# Reshaping a minibinder against an SMI1/KNR4 family protein

The target is an SMI1/KNR4 family protein from Eubacteriales.

Target sequence: MNSDLRNLINQYENEHSFTHVTVSDKSINEFEKKLGVKLPEQYITFLKEYGHGGIAGVEVMGVGLTGRAIFVDETLDARKYGLPQNFVIIENVDEWQNCIDCNTGKIVSWDQSGYIKEENDCFDDYLKEQFEEALENLD

Starting binder sequence: MRPVHTKESKLLKVRVQAQVREELIKEAEAYIKQNGVEDPKYYVLDYIDKNLTERAARRVKAIRAAQ

Backbone model:
């Protein structure tokens, strides 16, 4: 994980920000098999260190408190509505979803009309931007 | 109308989620103070996991309807 991002999380997280559940390499392999994708290393690092959650109102999908893979379930459900097979969902943003394009490692936004917008070059850049923007918005 | 992936729409939802999250923490802590639970940290996180998405979505919808 990028060190500036880690420092930002450490500064603002509380005991309720993230699930911090244990996510094994076996679980990662099972998620990848279910989805038919290779997850980017930066997102794997997030899953292992934080599980699921966020700061400042940002909610990043991952592995929930009981070990349920929330991001897997949301991705498989969205495939019923046309989500490309190489996308995995990591954040619900009202009427659209932020996703990882697992073929490129880029972050994109997608909605059920099929509109796609490129957002960020990688997961760490995406997460840092989301947290920084949310923190500025808390007034 | 075509959906628009705007920063303003995202930031409204994120702000509401922050507010709802704080409300849920306070509700869970009040329950724990009055009743006790075996694992307080687990209880609060579980309460957030079960309630945040729906409550935040309803509140965003209500704010937009009120314009």
């Amino acid at each position: 994980m990028n060190s500036d991002l880690r420092n930002l999380i450490n500064q603002y997280e509380n005991e309720h920000s993230f699930t911090h559940v244990t996510v094994s390499d076996k679980s990662i392999n099972e998620f990848e098999k279910k989805l038919g994708v290779k997850l980017p290393e930066q997102y794997i690092t997030f899953l292992k260190e934080y599980g699921h959650g966020g700061i400042a109102g940002v909610e990043v999908m991952g592995v929930g408190l009981t070990g349920r893979a929330i991001f897997v379930d949301e991705t498989l459900d969205a495939r019923k509505y046309g989500l490309p097979q190489n996308f995995v969902i990591i954040e619900n943003v009202d009427e659209w979803q932020n996703c990882i394009d697992c073929n490129t490692g880029k972050i994109v936004s997608w909605d059920q009309s099929g509109y796609i917008k490129e957002e960020n070059d990688c997961f760490d850049d995406y997460l840092k931007e989301q947290f920084e923007e949310a923190l500025e918005n808390l007034d | 109308m075509r959906p628009v992936h705007t920063k303003e729409s995202k930031l409204l939802k994120v702000r509401v989620q922050a507010q709802v999250r704080e409300e849920l923490i306070k509700e869970a802590e009040a329950y724990i103070k009055q009743n006790g639970v075996e694992d307080p940290k687990y209880y609060v996180l579980d309460y957030i996991d079960k309630n945040l998405t729906e409550r935040a979505a309803r509140r965003v919808k209500a704010i937009r309807a009120a314009q």

Every structure and binding outcome here is a prediction, with no laboratory measurement behind it.

## Round 1: Lys13His

Is Lys13His worth synthesizing for tighter binding? Probably so: predicted binding improves, and this variant becomes the incumbent, the design to beat.

In the binder's first helix, Lys13 lies against target Val93 and Asp94 and hydrogen-bonds to the backbone of Asn92. Histidine keeps these contacts and adds a hydrogen bond to the Asp94 backbone, so its compact polar ring may suit this stretch better. Elsewhere, binder Asp49 gains a salt bridge to target Arg68.

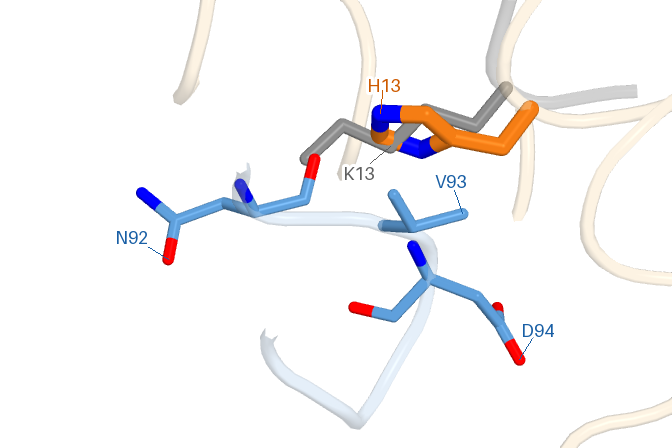
Lys13His, with the old side chain in gray, the new one in orange, and target Asn92, Val93 and Asp94 in blue. Throughout, dashed lines are the polar contacts of just the one model drawn; the text follows the consensus of the predictions, so the two can differ.

## Round 2: Ser9Ala

Is there any reason to worry about Ser9Ala? No, it is predicted to leave binding alone.

Serine and alanine at this first-helix position both rest against target Trp96, which suggests that the hydroxyl contributes little. A tie does not displace the incumbent, so Ser9 stays.

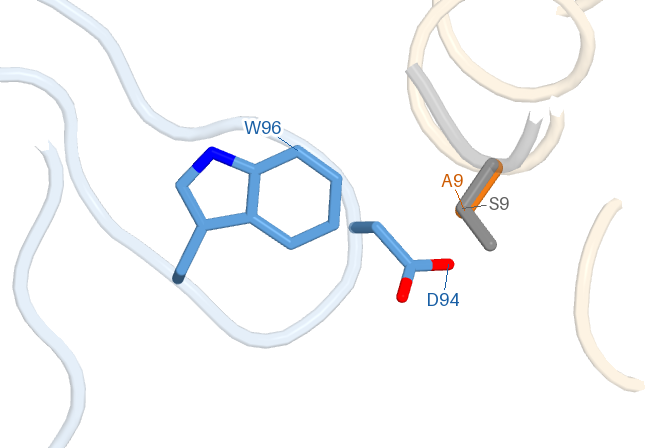
Ser9Ala beside target Asp94 and Trp96.

## Round 3: Ala18His

Is the effect of Ala18His on affinity positive, negative or null? Essentially null, by prediction.

Ala18, in the first helix, only grazes target Ala56, Gly57 and Leu138. The larger histidine makes fuller contact with Ala56 and Leu138, while binder Asp49 loses its salt bridge. There seems to be room for a ring here but no net reward, and alanine stays.

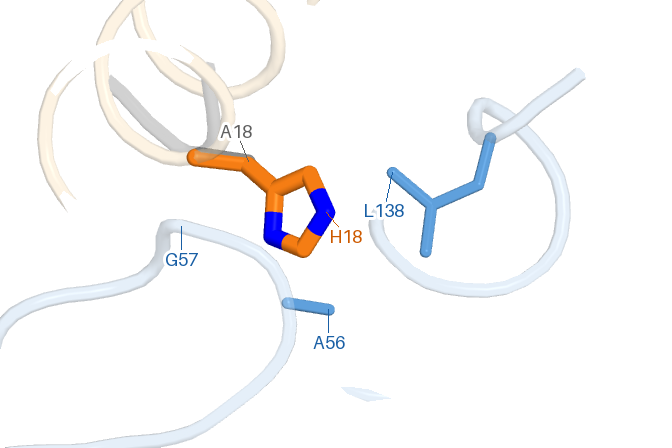
Ala18His near target Ala56, Gly57 and Leu138.

## Round 4: Leu45Phe

What does Leu45Phe do to the bound state? Its computed stability is about the same.

From the binder's second helix, Leu45 touches target His16 and Leu65. The broader phenylalanine also reaches Phe18 and Thr19, and binder Lys41 settles against target Leu65. The extra contact brings no clear gain, so the incumbent stands.

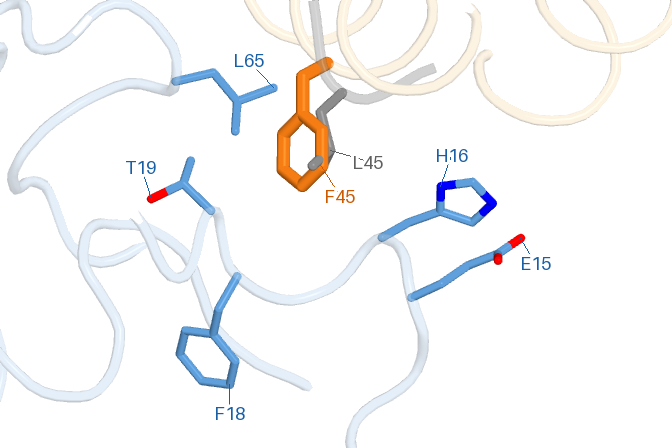
Leu45Phe among target Glu15, His16, Phe18, Thr19 and Leu65.

## Round 5: Lys10Met + Val44Lys + Arg64Tyr

How would Lys10Met + Val44Lys + Arg64Tyr change engagement with the target? Modelled engagement becomes far weaker, and the binder sits in a different pose.

In the first helix, Lys10 lies along target Val93 and Trp96, hydrogen-bonds to Gln130 and forms a salt bridge with Glu133. Uncharged methionine contacts only Ala134. In the second helix, Lys44 loses valine's contact with target His16, while Tyr64 brushes target Asp94, replacing an arginine with no steady partner in the incumbent.

Losing the Lys10 network is a plausible cause, but the swaps are not tested separately. All are dropped.

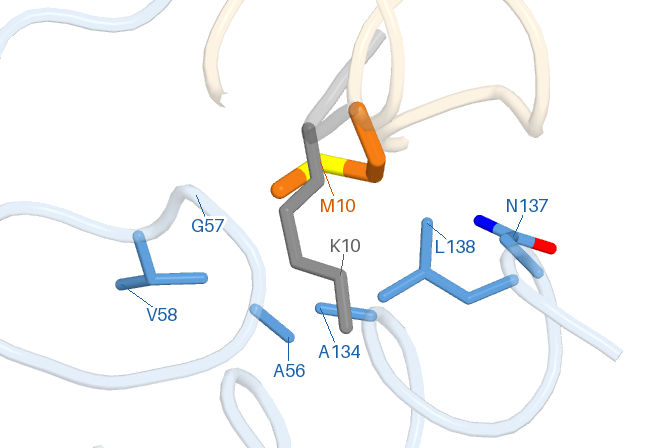
Lys10Met, with the old binder laid onto the new pose, near target Gly57, Val58, Ala134 and Asn137.

## Round 6: His5Arg + Val14Tyr + Tyr42Glu

Does His5Arg + Val14Tyr + Tyr42Glu strengthen binding? No, predicted binding stays about the same.

His5, in the binder's opening loop, nestles against target Trp96, Trp110 and Tyr115 and hydrogen-bonds to Ser109 and Asp111. Arginine preserves much of this, with a salt bridge to Asp111. In the first helix, Tyr14 keeps valine's contacts with target Gly57, Val58 and Ala134 and adds a hydrogen bond to Glu91. In the second, Glu42 meets target Leu65 as tyrosine does.

Binder Val4 and Lys7, however, lose interactions with target Tyr115 and Glu133, respectively. Gains and losses may cancel, and the incumbent remains.

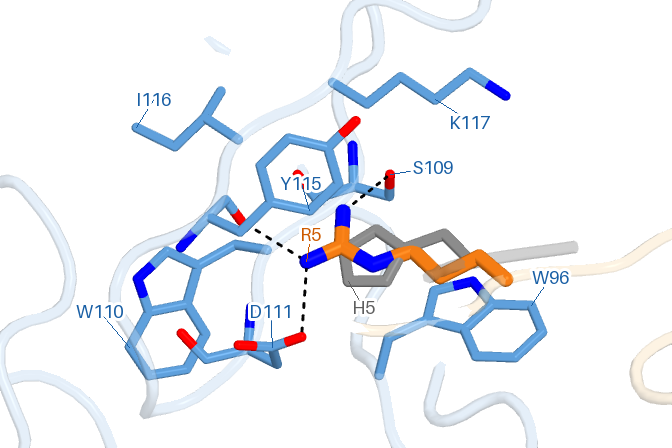
His5Arg among target Trp96, Ser109, Trp110, Asp111 and Tyr115.

## Round 7: Thr53Arg

Is Thr53Arg worth making if the goal is a tighter complex? Probably not, as computed binding looks unchanged.

Thr53, in the second helix, has no lasting contact with the target. Arginine reaches out to form a salt bridge with target Glu74 and a hydrogen bond with Asn92. The cost of ordering and desolvating a long charged side chain may offset these bonds. Threonine stays.

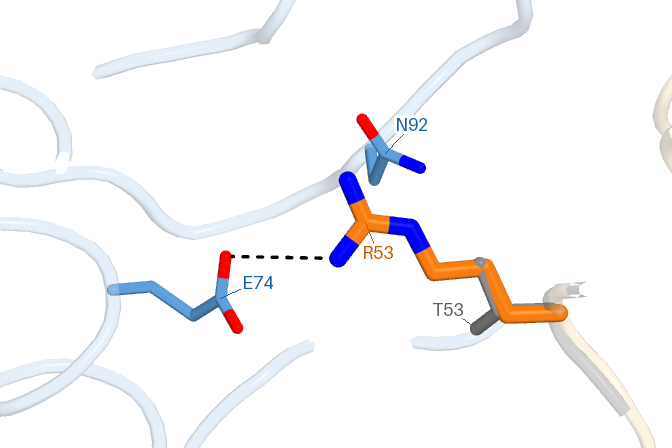
Thr53Arg with target Glu74 and Asn92.

## Round 8: Leu11Glu + Gln17Val + Leu52Met

Should Leu11Glu + Gln17Val + Leu52Met be a concern? Yes, binding is predicted to worsen.

In the first helix, Leu11 rests on target Glu133 and Asn137, with a backbone hydrogen bond to the latter. Glutamate only skims Asn137 and may be repelled by Glu133, which loses its salt bridge to binder Lys7. Val17 touches target Gly57 and Glu59 but lacks glutamine's hydrogen bond to the Gly57 backbone. Position 52, in the second helix, makes no steady contact either way.

The first-helix swaps are the likelier causes, though neither is isolated. The set is discarded.

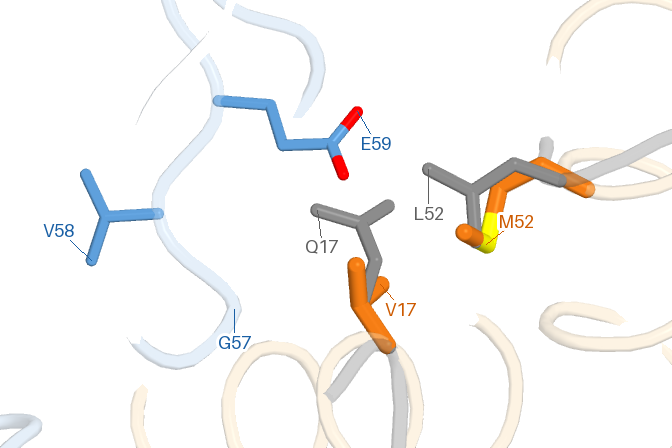
Gln17Val and Leu52Met with target Gly57, Val58 and Glu59.

## Round 9: His5Tyr

Does His5Tyr move affinity up, down or not at all? Predicted affinity goes down.

Tyrosine still touches target Trp96 and Ser109 but gives up histidine's contacts with Trp110, Asp111 and Tyr115. The hydrogen bonds to target Ser109, Asp111 and Lys117 also disappear. Since arginine is tolerated alongside other swaps, this site seems to need well-placed polar groups more than an aromatic ring. His5 stays.

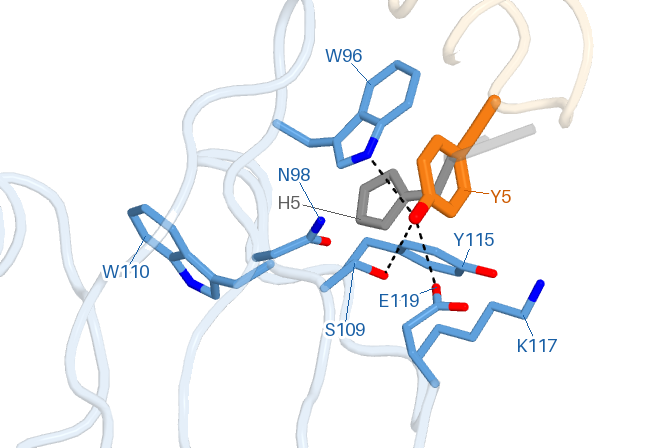
His5Tyr among target Trp96, Ser109, Trp110, Tyr115 and Lys117.

## Round 10: Tyr42Leu + Leu45Arg + Leu52Gln

How does the bound state respond to Tyr42Leu + Leu45Arg + Leu52Gln? Its modelled stability is essentially unaltered.

All three lie in the second helix. Leu42 and Arg45 maintain contact with target Leu65, and the arginine adds a hydrogen bond to the target's His16 backbone and a salt bridge to Glu59, which binder Gln52 lightly touches. Meanwhile, binder Asp49 loses its bridge to target Arg68 and sits near the like-charged Glu59, possibly offsetting the gains. None is kept.

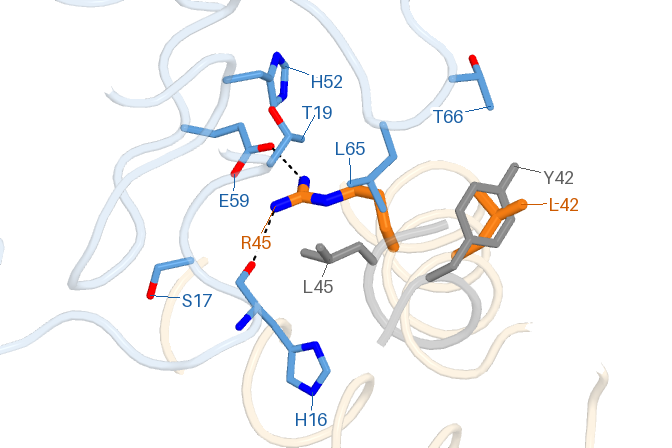
Leu45Arg and Tyr42Leu near target His16, Glu59, Leu65 and Thr66.

## Round 11: Glu29Phe

What would Glu29Phe do to the binder's hold on the target? That hold is expected to stay much the same.

Glu29, in the first helix, sits close to another negative charge, target Glu15. Phenylalanine removes this pairing and leans on target His16, while binder Asp49 again loses its bridge. The repulsion apparently costs little, and the incumbent stands.

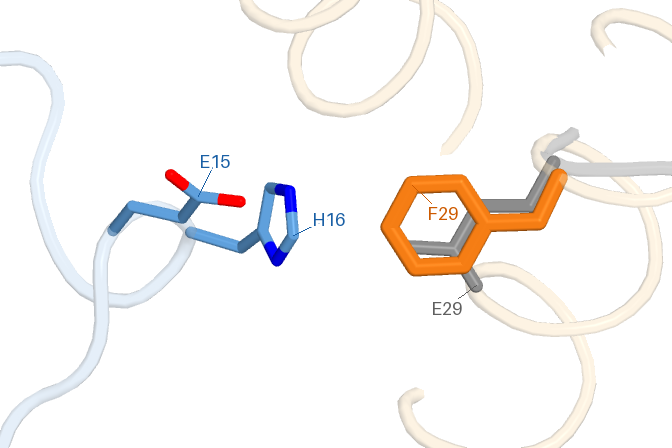
Glu29Phe beside target Glu15 and His16.

## Round 12: Ala18Thr

Does Ala18Thr tighten binding? No, predicted binding becomes far weaker.

Where alanine makes only glancing contact, threonine hydrogen-bonds to the backbone of target Ala56 and Gly57 and presses against Leu138. Binder Asp49 loses its bridge, but that also happens in neutral rounds, so the contacts do not explain the drop.

Because histidine is tolerated, size alone is an unlikely cause. Threonine branches at its beta carbon, which may suit this helical position poorly. Ala18 stays.

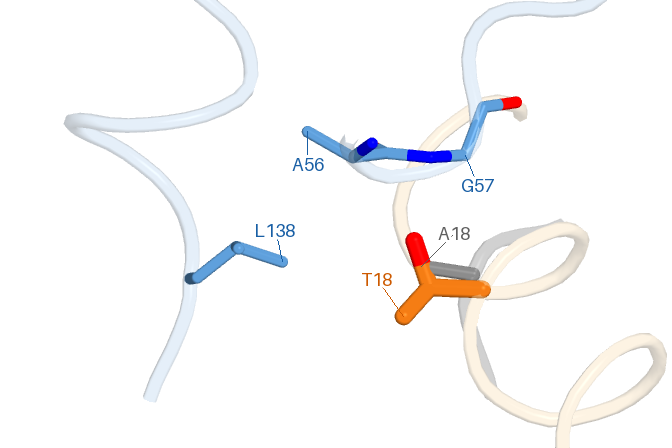
Ala18Thr near target Ala56, Gly57 and Leu138.

## Round 13: Lys41His

Would synthesizing Lys41His pay off in tighter binding? Probably not, since the prediction is about level with the incumbent.

Both side chains merely brush target Glu15 from the second helix, so there seems to be little to gain or lose. Lysine is retained.

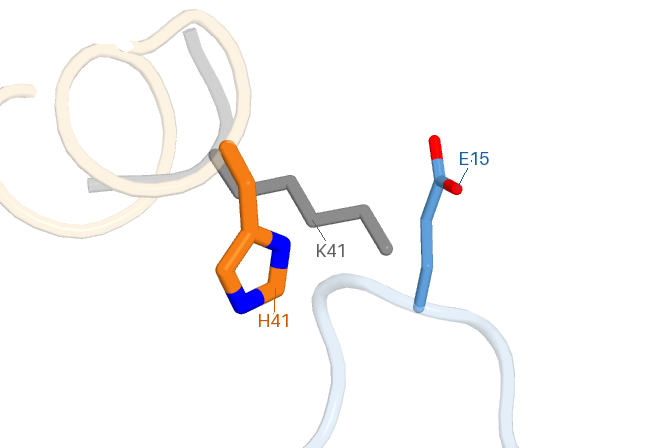
Lys41His beside target Glu15.

## Round 14: Lys7Asn

Is Lys7Asn anything to worry about? No, computed binding is essentially undisturbed.

Lys7, early in the first helix, forms a salt bridge with target Glu133, which the shorter, neutral asparagine hardly reaches. That bridge appears dispensable, perhaps because binder Lys10 pairs with the same glutamate. The incumbent is unchanged.

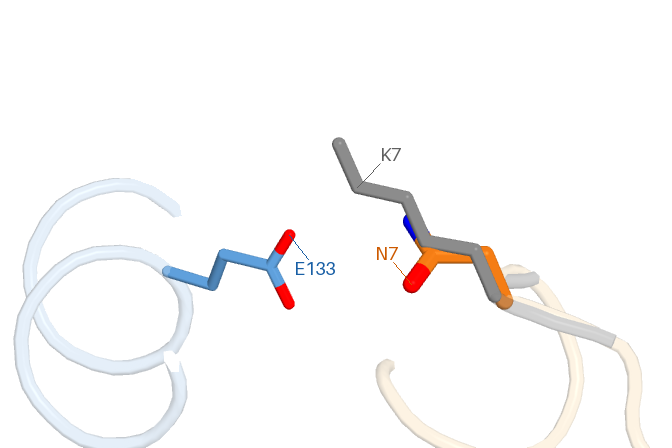
Lys7Asn beside target Glu133.

## Round 15: Leu11Ile + Leu45Phe + Arg58Glu

Is the effect of Leu11Ile + Leu45Phe + Arg58Glu positive, negative or null? It is positive for predicted affinity, and all three swaps enter the incumbent.

Ile11 keeps leucine's packing against target Glu133 and Asn137, though not its backbone hydrogen bond. Phe45 again extends contact from target His16 and Leu65 to Phe18 and Thr19. Position 58, in the second helix, has no steady target partner before or after.

Elsewhere, binder Lys10 gains a salt bridge to target Glu129, and binder Lys41 meets target Leu65. Binder Asp49 leaves target Arg68 and lies near Glu59. Leu45Phe alone is neutral, so the gain seems to need at least one of its companions.

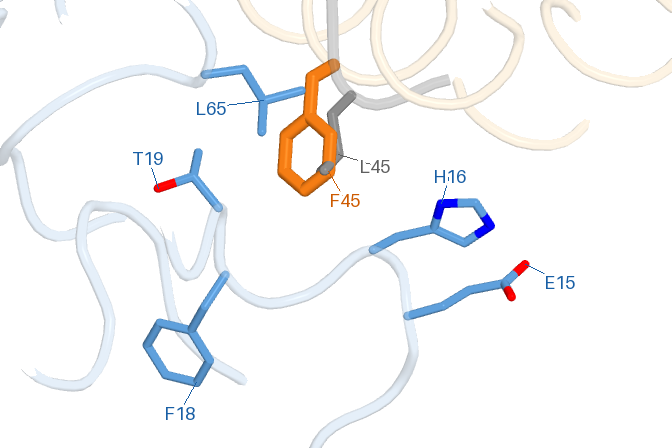
Leu45Phe with target Glu15, His16, Phe18, Thr19 and Leu65.

## Round 16: Ser9Phe + Ala18Ile + Arg64Tyr

What is the impact of Ser9Phe + Ala18Ile + Arg64Tyr on the bound state? It is predicted to be less stable than with the new incumbent.

Phe9 touches target Asp94 as well as Trp96, while binder Lys10 loses target Trp96 and trades Glu129 for Glu91. Ile18 sits more firmly than alanine against target Ala56 and Gly57, but is beta-branched like threonine. Tyr64 forfeits the salt bridge that Arg64 now makes with target Asp94. Any of these could contribute, and the set is dropped.

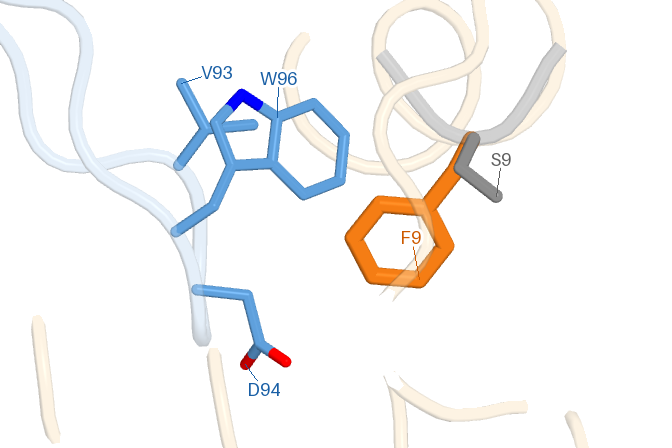
Ser9Phe near target Val93, Asp94 and Trp96.

## Round 17: Ile25His

How would Ile25His alter engagement with the target? Computed engagement weakens.

Ile25, in the first helix, offers a nonpolar surface to target His16. Histidine keeps the contact and adds a hydrogen bond, but binder Glu29 loses its own bond to His16, along with its closeness to target Glu15. Exchanging one hydrogen bond for another may not repay the loss of a hydrophobic partner. Isoleucine stays.

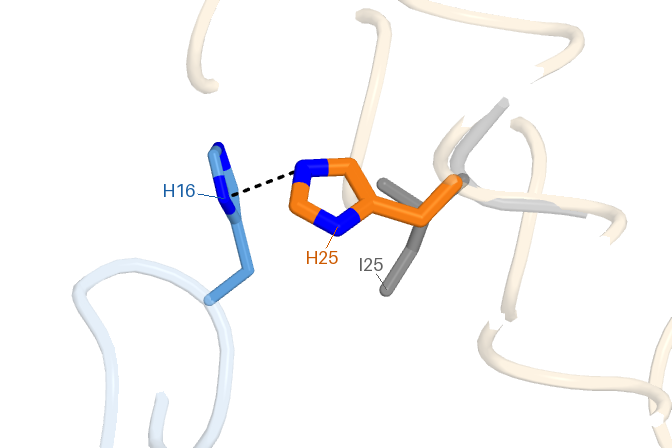
Ile25His beside target His16.

## The final design: Leu11Ile + Lys13His + Leu45Phe + Arg58Glu

The best design carries the swaps from rounds 1 and 15. It is predicted to bind better than the starting binder, and its interface is modelled with confidence.

Final sequence: MRPVHTKESKILHVRVQAQVREELIKEAEAYIKQNGVEDPKYYVFDYIDKNLTERAAERVKAIRAAQ

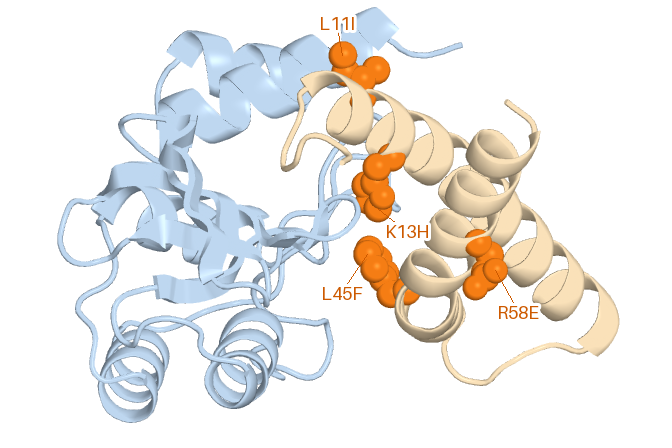
The whole final complex, with the target in pale blue, the binder in pale orange and the swapped side chains as orange spheres.

## What this target wants from a binder

Around target Trp96, the predictions favor polar side chains that also pack well. Binder His5 bonds to target Ser109 and Asp111, and binder Lys10 reaches target Glu129 and Glu133. Binder His13, which bonds to the target backbone at Asn92 and Asp94, gives the only gain traced to a single swap.

Further along, they favor a binder with a hydrophobic residue at 11 against target Glu133 and Asn137, a hydrogen-bonding glutamine at 17, and nonpolar Ile25 against target His16. Binder Phe45 covers the patch from target His16 to Leu65, though it brings no gain alone. The evidence for binder positions 10, 11 and 17 comes only from combined swaps.

The predictions argue against tyrosine at binder position 5, histidine at 25, and threonine or perhaps any beta-branched residue at 18. More tentatively, they discourage removing the charge at 10 or placing an acid at 11. Extra contacts alone are a poor guide, since several added salt bridges and hydrogen bonds leave predicted binding no better.